# Minibinder mutations against a CBS domain-containing protein

The target was a CBS domain-containing protein from unclassified Acidobacteriota.

Target sequence: MTINDIMTTDVKTCSPSTDVSAAAALMLDGDCGFLPVVDDGKLIGVVTDRDMYIALATRDVKPSDLRVGDVASTKVWTCSPDDDVYAALATMKEKRVRRLPVVGFGGTVVGIVSMNDLLLRAGARKPIRTDEVVGTFQGICAHHQPVPHIHTA

Starting binder: SEEARFARLLARGNMLAVILLYLVARVKDGALVVTDPALRRRIEEALRRGREMAERPERYPPY

Backbone model:
């Protein structure tokens, strides 16, 4: 089973020059707090609702004067439509991410795959093994290690 | 009104994070003035949580 078989293709994207207010509208319109950032037809980053909340809370700048390029992550992990689904699960587990942009020839965004998409296809009569999906979720959620001093906050 | 529309959307409970994000953006742009005390409290809490996420990223696991 490949990523092409399961990916979401109705993808909202933005550019580095998109202002934060417009990006929030795109997230609302797409019902998703995750936007691939595209420049010159190629994926260059991602921006999330969390990135935007942090920016809105900490920067003394109007959202319409703040650009996606000022807040987006440029360290982005991706997959290909031809990738095996377990290879994508391994990337999500290793990088501790719940979504991957799917990138085609030339760096073009062709879809998004999420842990939710994989979970819906896991089970005894389904193409994805449940233990692989659960193990990936456990790896993502177990990234935080308690330290003795964090209980004071 | 636009304020009333946001109040109804937030009361439904789905898409809450992105609805609230868009509301906060509209208010910080000066495009919407919020008079409802309950809605103001939600905006203030969202901004407080944003500051917490910036200050203490270890307490907020990745998305």
């Amino acid at each position: 089973m490949t990523i092409n078989d399961i990916m979401t293709t109705d993808v909202k994207t933005c550019s580095p020059s998109t202002d934060v207010s417009a990006a929030a509208a795109l997230m609302l319109d797409g019902d998703c707090g995750f936007l691939p950032v595209v420049d010159d037809g190629k994926l260059i980053g991602v921006v999330t609702d969390r990135d935007m909340y942090i920016a809105l809370a900490t920067r003394d700048v109007k959202p319409s004067d703040l650009r996606v390029g000022d807040v987006a992550s440029t360290k982005v992990w991706t997959c290909s439509p031809d990738d095996d689904v377990y290879a994508a699960l391994a990337t999500m587990k290793e990088k501790r991410v719940r979504r991957l942009p799917v990138v085609g020839f030339g760096g073009t965004v062709v879809g998004i795959v999420s842990m939710n998409d994989l979970l819906l296809r896991a089970g005894a009569r389904k193409p994805i093994r449940t233990d692989e999906v659960v193990g990936t979720f456990q790896g993502i959620c177990a990234h935080h290690q308690p330290v003795p001093h964090i209980h004071t906050a | 009104s636009e304020e009333a529309r946001f109040a109804r959307l937030l009361a439904r409970g789905n898409m809450l994070a992105v609805i609230l994000l868009y509301l906060v953006a509209r208010v910080k742009d000066g495009a919407l003035v919020v008079t409802d005390p309950a809605l103001r409290r939600r905006i203030e809490e969202a901004l407080r949580r944003g500051r917490e996420m910036a200050e203490r990223p270890e307490r907020y696991p990745p998305y």

All structures and binding outcomes here were predicted by computer, and none was measured.

## Step 1: Tyr22→Phe

Tyr22, in the binder's second helix, lay against the target's Ala24, Ala25 and Leu28. Removing its hydroxyl was predicted to be severely damaging. The ring now met target Leu56 and Pro63, while binder Val18 and Ile19 reached target Tyr53. This suggests that the helix had settled differently, possibly because position 22 needed a polar tip. The starting design remained the running best.

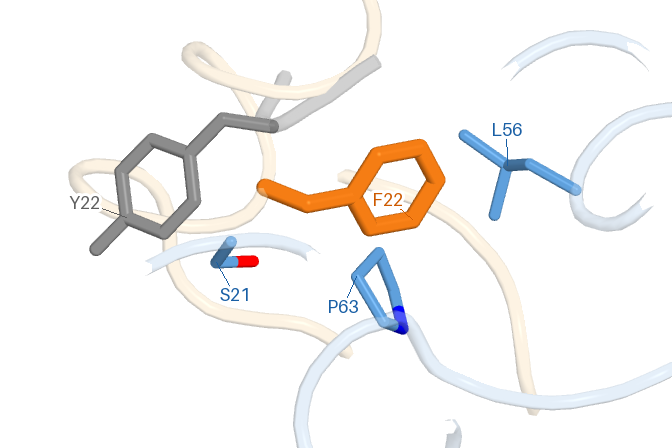
Tyr22→Phe, with the old binder overlaid on the new pose, the old side chain gray, the new one orange and target Ser21, Leu56 and Pro63 blue. These views use one predicted model apiece and draw its polar contacts as dashes; the text counts only contacts that most of the models share.

## Step 2: Leu20→Met and Leu47→Phe

Leu20 in the second helix grazed target Tyr53, and Leu47 in the third rested on target Leu56 and Ala57. The pair was predicted to be highly damaging and was dropped. The binder could not be placed reliably. A bulky ring may have crowded position 47, but neither mutation was tested alone.

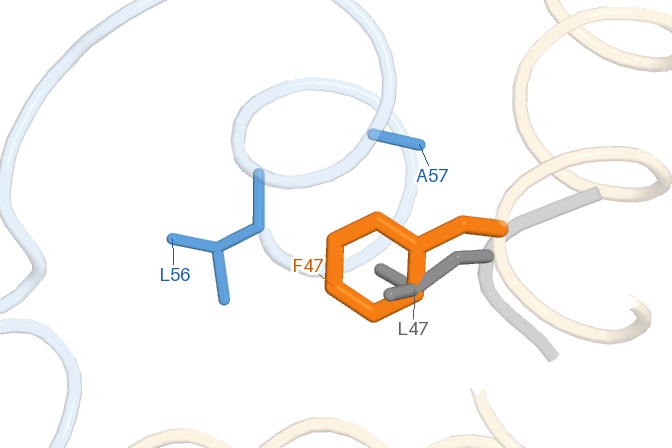
Leu47→Phe beside target Leu56 and Ala57.

## Step 3: Tyr22→Lys and Ala25→Pro

Tyr22 covered target Ala24, Ala25 and Leu28, and a turn further along, binder Ala25 touched target Pro63. Prediction marked these mutations as very damaging, and they were discarded. No dependable binding arrangement emerged. Proline disrupts a helix's backbone hydrogen bonding, making it a likely cause, though lysine may have contributed.

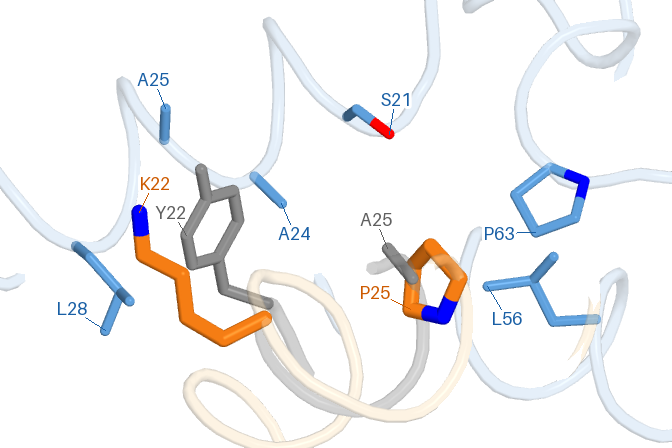
Tyr22→Lys and Ala25→Pro with target Ser21, Ala24, Ala25, Leu28, Leu56 and Pro63.

## Step 4: Lys28→Leu and Tyr60→Glu

Lys28, in the second helix, lay across target Leu56 and Pro63 and hydrogen-bonded to the Leu56 backbone. Tyr60, in the binder's tail, leaned on target Arg50 and made a backbone hydrogen bond with it. The combination was predicted to be advantageous and became the running best. Leucine kept both nonpolar contacts, while Glu60 only brushed Arg50. Leucine plausibly suited that hydrophobic patch, but the gain could not be assigned to either mutation.

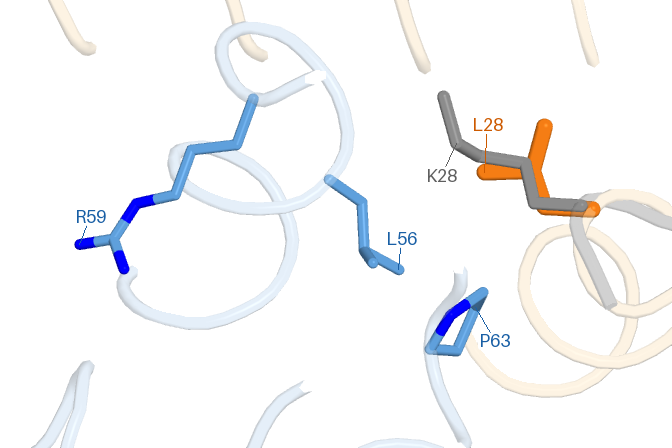
Lys28→Leu near target Leu56, Arg59 and Pro63.

## Step 5: Arg56→Val and Glu60→Trp

Both binder loop residues had only glancing contact with target Arg50. Replacing them was predicted to be tolerated, with no real gain, so the running best stood. Val56 had no lasting partner. Trp60 lay against Arg50 and restored the backbone hydrogen bond, while binder Met53 lost target Tyr53. Closer contact at position 60 apparently did not suffice.

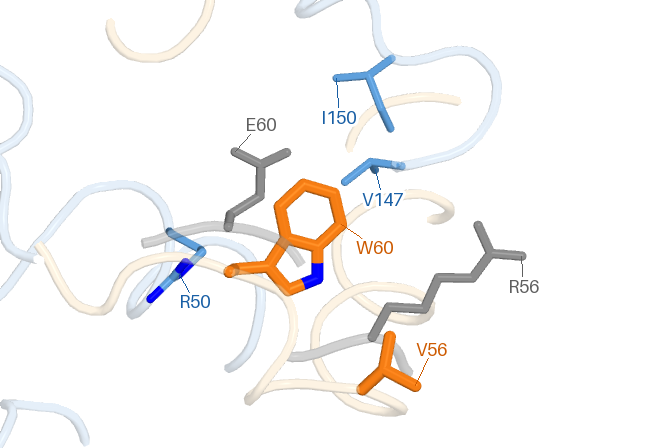
Arg56→Val and Glu60→Trp with target Arg50, Val147 and Ile150.

## Step 6: Leu28→Asn

Binder Leu28 sat on target Leu56 and Pro63. Asparagine was predicted to be strongly damaging and was not kept. The binder's position became uncertain, probably because a short, polar side chain could not cover the patch as leucine or lysine's long hydrocarbon stem had.

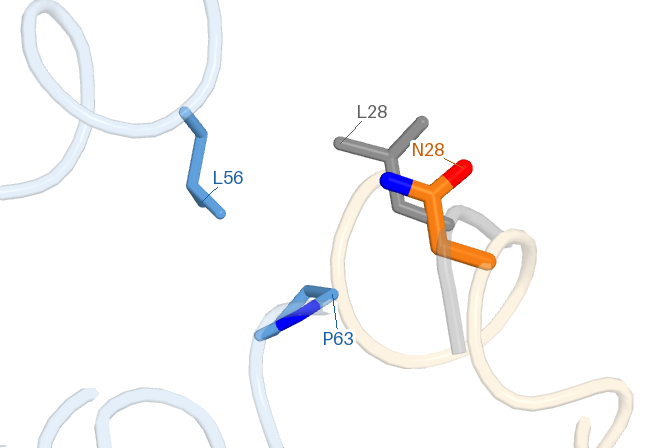
Leu28→Asn beside target Leu56 and Pro63.

## Step 7: Ala25→Leu

The methyl group of binder Ala25 touched target Pro63. Enlarging it was severely damaging in the prediction, so alanine stayed. Leucine reached target Val20 and Leu56 as well as Pro63, and binder Pro57 gained a backbone hydrogen bond to target Arg50. These added contacts did not explain the loss; perhaps the extra bulk kept the helix from seating closely.

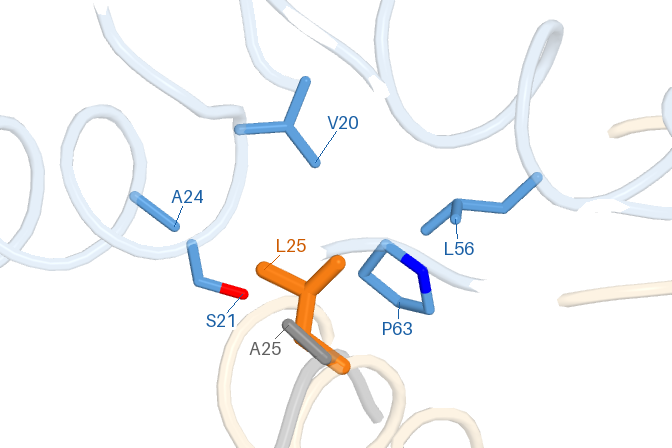
Ala25→Leu among target Val20, Ser21, Ala24, Leu56 and Pro63.

## Step 8: Glu60→Gln

Glu60 in the binder's tail skimmed target Arg50. Neutralizing it was predicted to be tolerated and left the running best unchanged. Glutamine settled against Arg50, while binder Met53 again lost target Tyr53. The negative charge therefore seemed to contribute little.

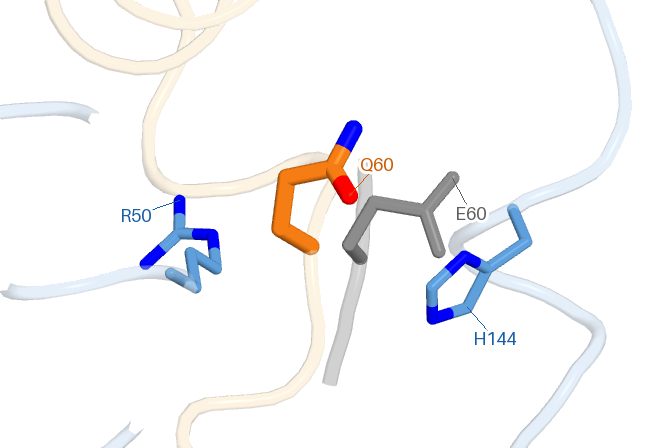
Glu60→Gln with target Arg50 and His144.

## Step 9: Met15→Arg and Val18→Met

Met15, in the loop before the second helix, touched target Asp31, and Val18 within that helix met target Met27 and Leu28. The prediction was essentially neutral: the pair was tolerated but not adopted. Arg15 formed a salt bridge with Asp31, and Met18 added target Asp31, Gly33 and Asp49 to valine's partners. Binder Leu47 gained target Leu56, while binder Tyr63 lost target Arg99. The cost of shedding water from the charged groups may have offset the new contacts.

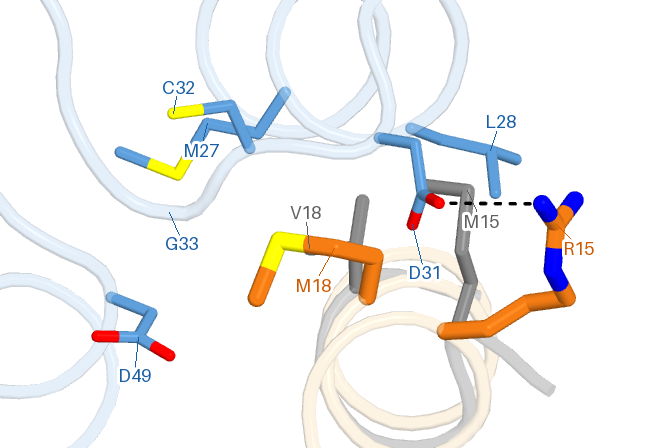
Met15→Arg and Val18→Met with target Met27, Leu28, Asp31, Cys32, Gly33 and Asp49.

## Step 10: Glu58→Asp

Binder loop residue Glu58 had no persistent contact with the target. Shortening it was predicted to be tolerated, with no benefit, and glutamate was retained. Aspartate found no partner either, consistent with a position outside the interface.

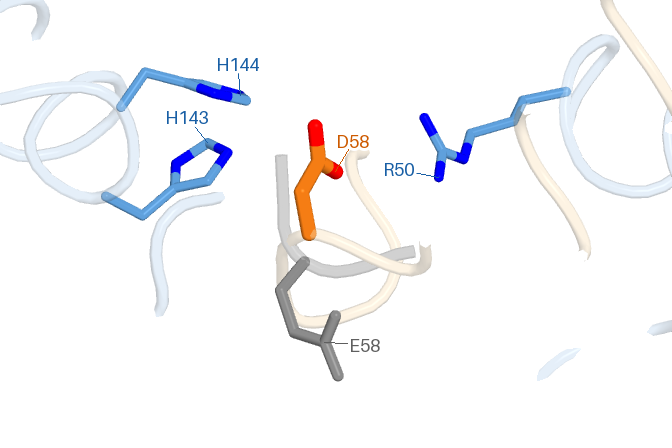
Glu58→Asp with target Arg50, His143 and His144.

## Step 11: Leu28→Ile and Pro62→Ser

Binder Leu28 spanned target Leu56 and Pro63, and Pro62 in the tail rested on target Val97. These mutations were predicted to be damaging and were set aside. Isoleucine held Pro63 but lost Leu56, while serine left Val97 and only flickered near target Arg50, Asp51 and Ser73. Isoleucine's branching close to the backbone or a looser tail could each have been responsible.

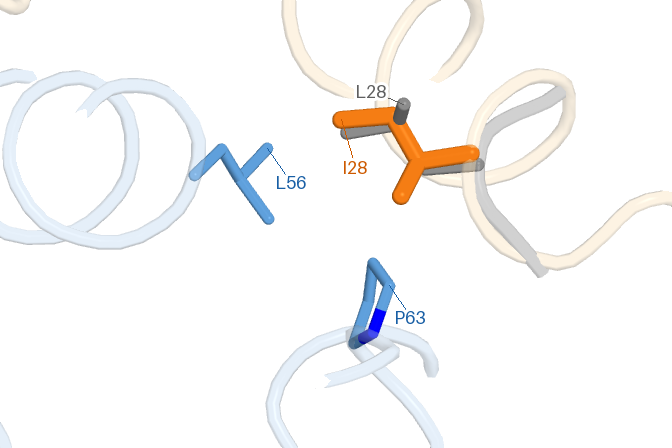
Leu28→Ile beside target Leu56 and Pro63.

## Step 12: Ala17→Arg and Leu28→Lys

Ala17, early in the second helix, made a backbone hydrogen bond with target Tyr53, and binder Leu28 covered target Leu56 and Pro63. The pair was predicted to be tolerated, about level with the running best, which stayed. Arg17 kept its bond and added a salt bridge to target Asp49. Lys28 retained both contacts and recovered its bond to the Leu56 backbone. Binder Val24 and Leu47 also reached Leu56, and binder Ala54 met target Ile54. Lysine appeared workable at position 28, although arginine could have masked a cost.

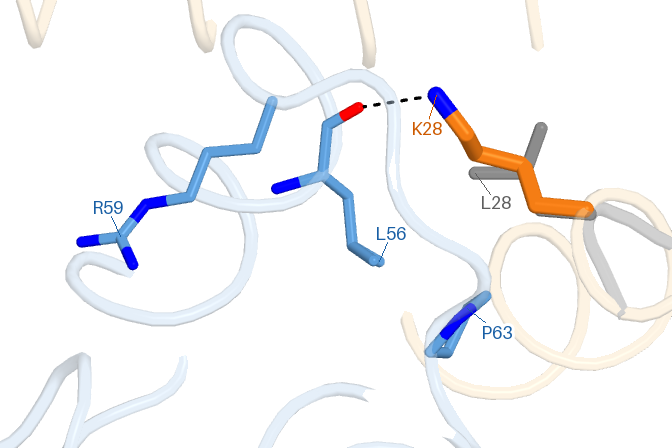
Leu28→Lys near target Leu56, Arg59 and Pro63.

## Step 13: Asp29→Gln and Leu47→Ala

Asp29, late in the second helix, hydrogen-bonded to target Ser21 and to the side chain and backbone of Ser64, also touching Pro63. Binder Leu47 lay on target Ala57. A heavily damaging effect was predicted, and both mutations were rejected. The model found no trustworthy placement. A longer, neutral glutamine may have broken the hydrogen-bond network, and trimming leucine may have removed support from the third helix.

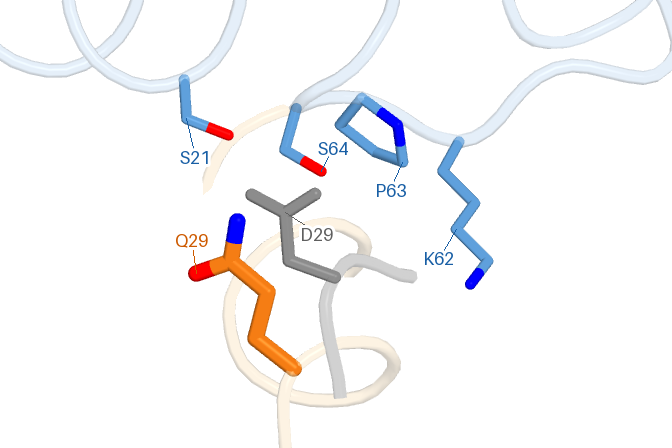
Asp29→Gln with target Ser21, Lys62, Pro63 and Ser64.

## Step 14: Tyr22→Arg and Tyr63→Gln

Tyr22 still lay over target Ala24, Ala25 and Leu28. The binder's terminal Tyr63 contacted target Phe34, Val46, Trp77, Val97 and Arg99, and hydrogen-bonded to the backbones of Trp77, Arg98 and Arg99. Replacing both tyrosines was predicted to be advantageous, giving a new running best. Arg22 preserved all three contacts and added hydrogen bonds to the side chain and backbone of target Ser21. Gln63 had fewer contacts but still paired backbone to backbone with Arg98. Arginine's nonpolar stem and polar tip offered a plausible explanation, though its effect was not isolated.

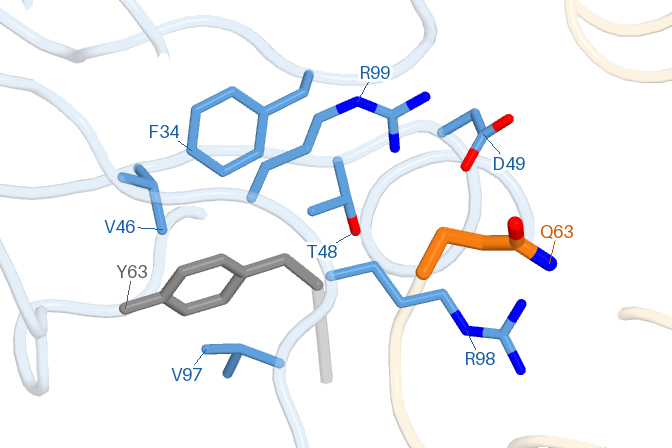
Tyr63→Gln with target Phe34, Val46, Thr48, Asp49, Val97, Arg98 and Arg99.

## Step 15: Arg22→Phe and Ala25→Gly

Arg22 bonded to target Ser21 and covered target Ala24, Ala25 and Leu28, while binder Ala25 touched target Pro63. Together the mutations were predicted to be very damaging, and neither was carried forward. The complex had no well-defined arrangement. Phenylalanine could not make the Ser21 bonds and had already fared badly alone; glycine probably weakened the helix as well.

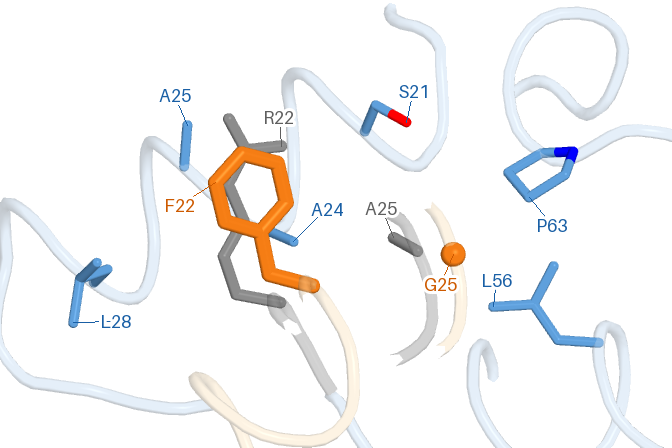
Arg22→Phe and Ala25→Gly with target Ser21, Ala24, Ala25, Leu28, Leu56 and Pro63.

## Step 16: Leu16→Asn

Leu16, just before the binder's second helix, made marginal contact with target Tyr53. Asparagine was predicted to be advantageous and entered the running best. It hydrogen-bonded to target Asp31, and binder Ile19 gained contact with target Leu28. An underused hydrophobic side chain had apparently given way to one that suited the acidic loop nearby.

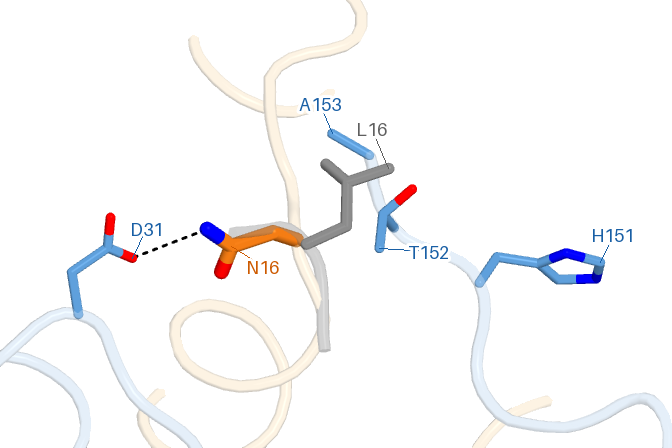
Leu16→Asn with target Asp31, His151, Thr152 and Ala153.

## Step 17: Gly50→Ala and Glu60→Tyr

Gly50, in the binder's third helix, lightly touched target Tyr53, Ile54 and Ala57, and Glu60 by now had no stable contact. The prediction rated the pair advantageous, and it became the running best. The binder shifted, with Ala50 against Tyr53 and Tyr60 just grazing target Arg50. Binder Pro61 gained a backbone hydrogen bond to Arg50, and Pro62 met target Arg96. Gln63 reached Arg50 but lost target Phe34 and its backbone bond to Arg99. Alanine may have steadied the helix and filled a small gap, but the two mutations were not separated.

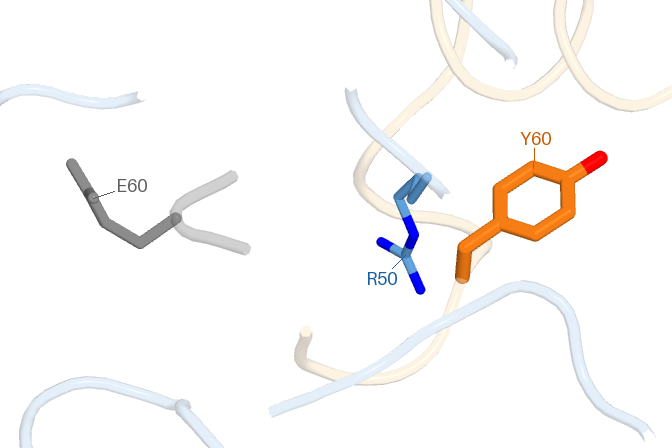
Glu60→Tyr near target Arg50, with the old binder overlaid on the new pose.

## The final design

The best design overall came from step 17. It carried Leu16→Asn, Tyr22→Arg, Lys28→Leu, Gly50→Ala and Tyr63→Gln, with position 60 back to its original tyrosine. It was predicted to bind far better than the starting design, through a confidently modelled interface.

Final binder: SEEARFARLLARGNMNAVILLRLVARVLDGALVVTDPALRRRIEEALRRAREMAERPERYPPQ

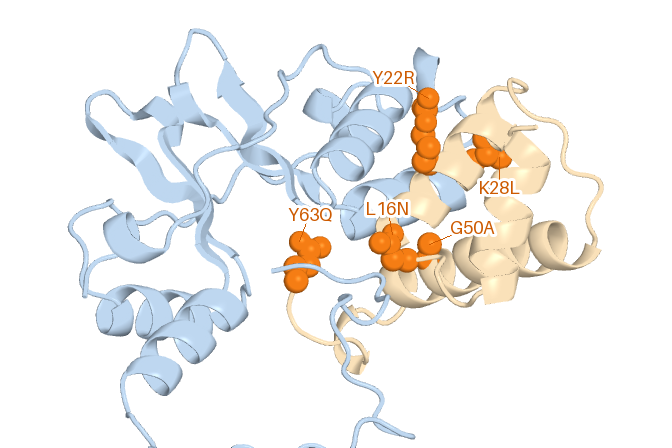
The final complex, with the target pale blue, the binder pale orange and side chains that differ from the start as orange spheres.

## What the predictions favor

The binder's second helix carried much of the modelled interface. Its nonpolar Val18, Ile19, Leu20 and Leu21 covered a surface including target Ala24, Met27, Leu28, Met52 and Tyr53, with Ala17 and Leu21 making backbone hydrogen bonds to Tyr53. The predictions favored polar partners around this core: binder Asn16 for target Asp31, Arg22 for target Ser21, and Asp29 for target Ser21 and Ser64. Only Asn16 was shown to help on its own.

Binder position 25 did best as a small, helix-forming alanine against target Pro63. Position 28 needed enough nonpolar reach to span target Leu56 and Pro63, which leucine and lysine supplied. In the third helix, the favored design set Leu47 against target Ala57, Ala50 against target Tyr53, and Met53 against target Arg50, Ile54 and Ile150. The tail bonded through its backbone to target Arg50 and Arg98, while binder positions 56, 58 and 60 appeared permissive.

The clearest mutations to avoid were phenylalanine at binder position 22, leucine at 25 and asparagine at 28. Proline or glycine at 25, isoleucine at 28, glutamine at 29 and either replacement of Leu47 were also suspect, though seen only in damaging pairs, as were Met20, Lys22 and Ser62. Designs with added salt bridges to target Asp31 or Asp49 brought no predicted gain.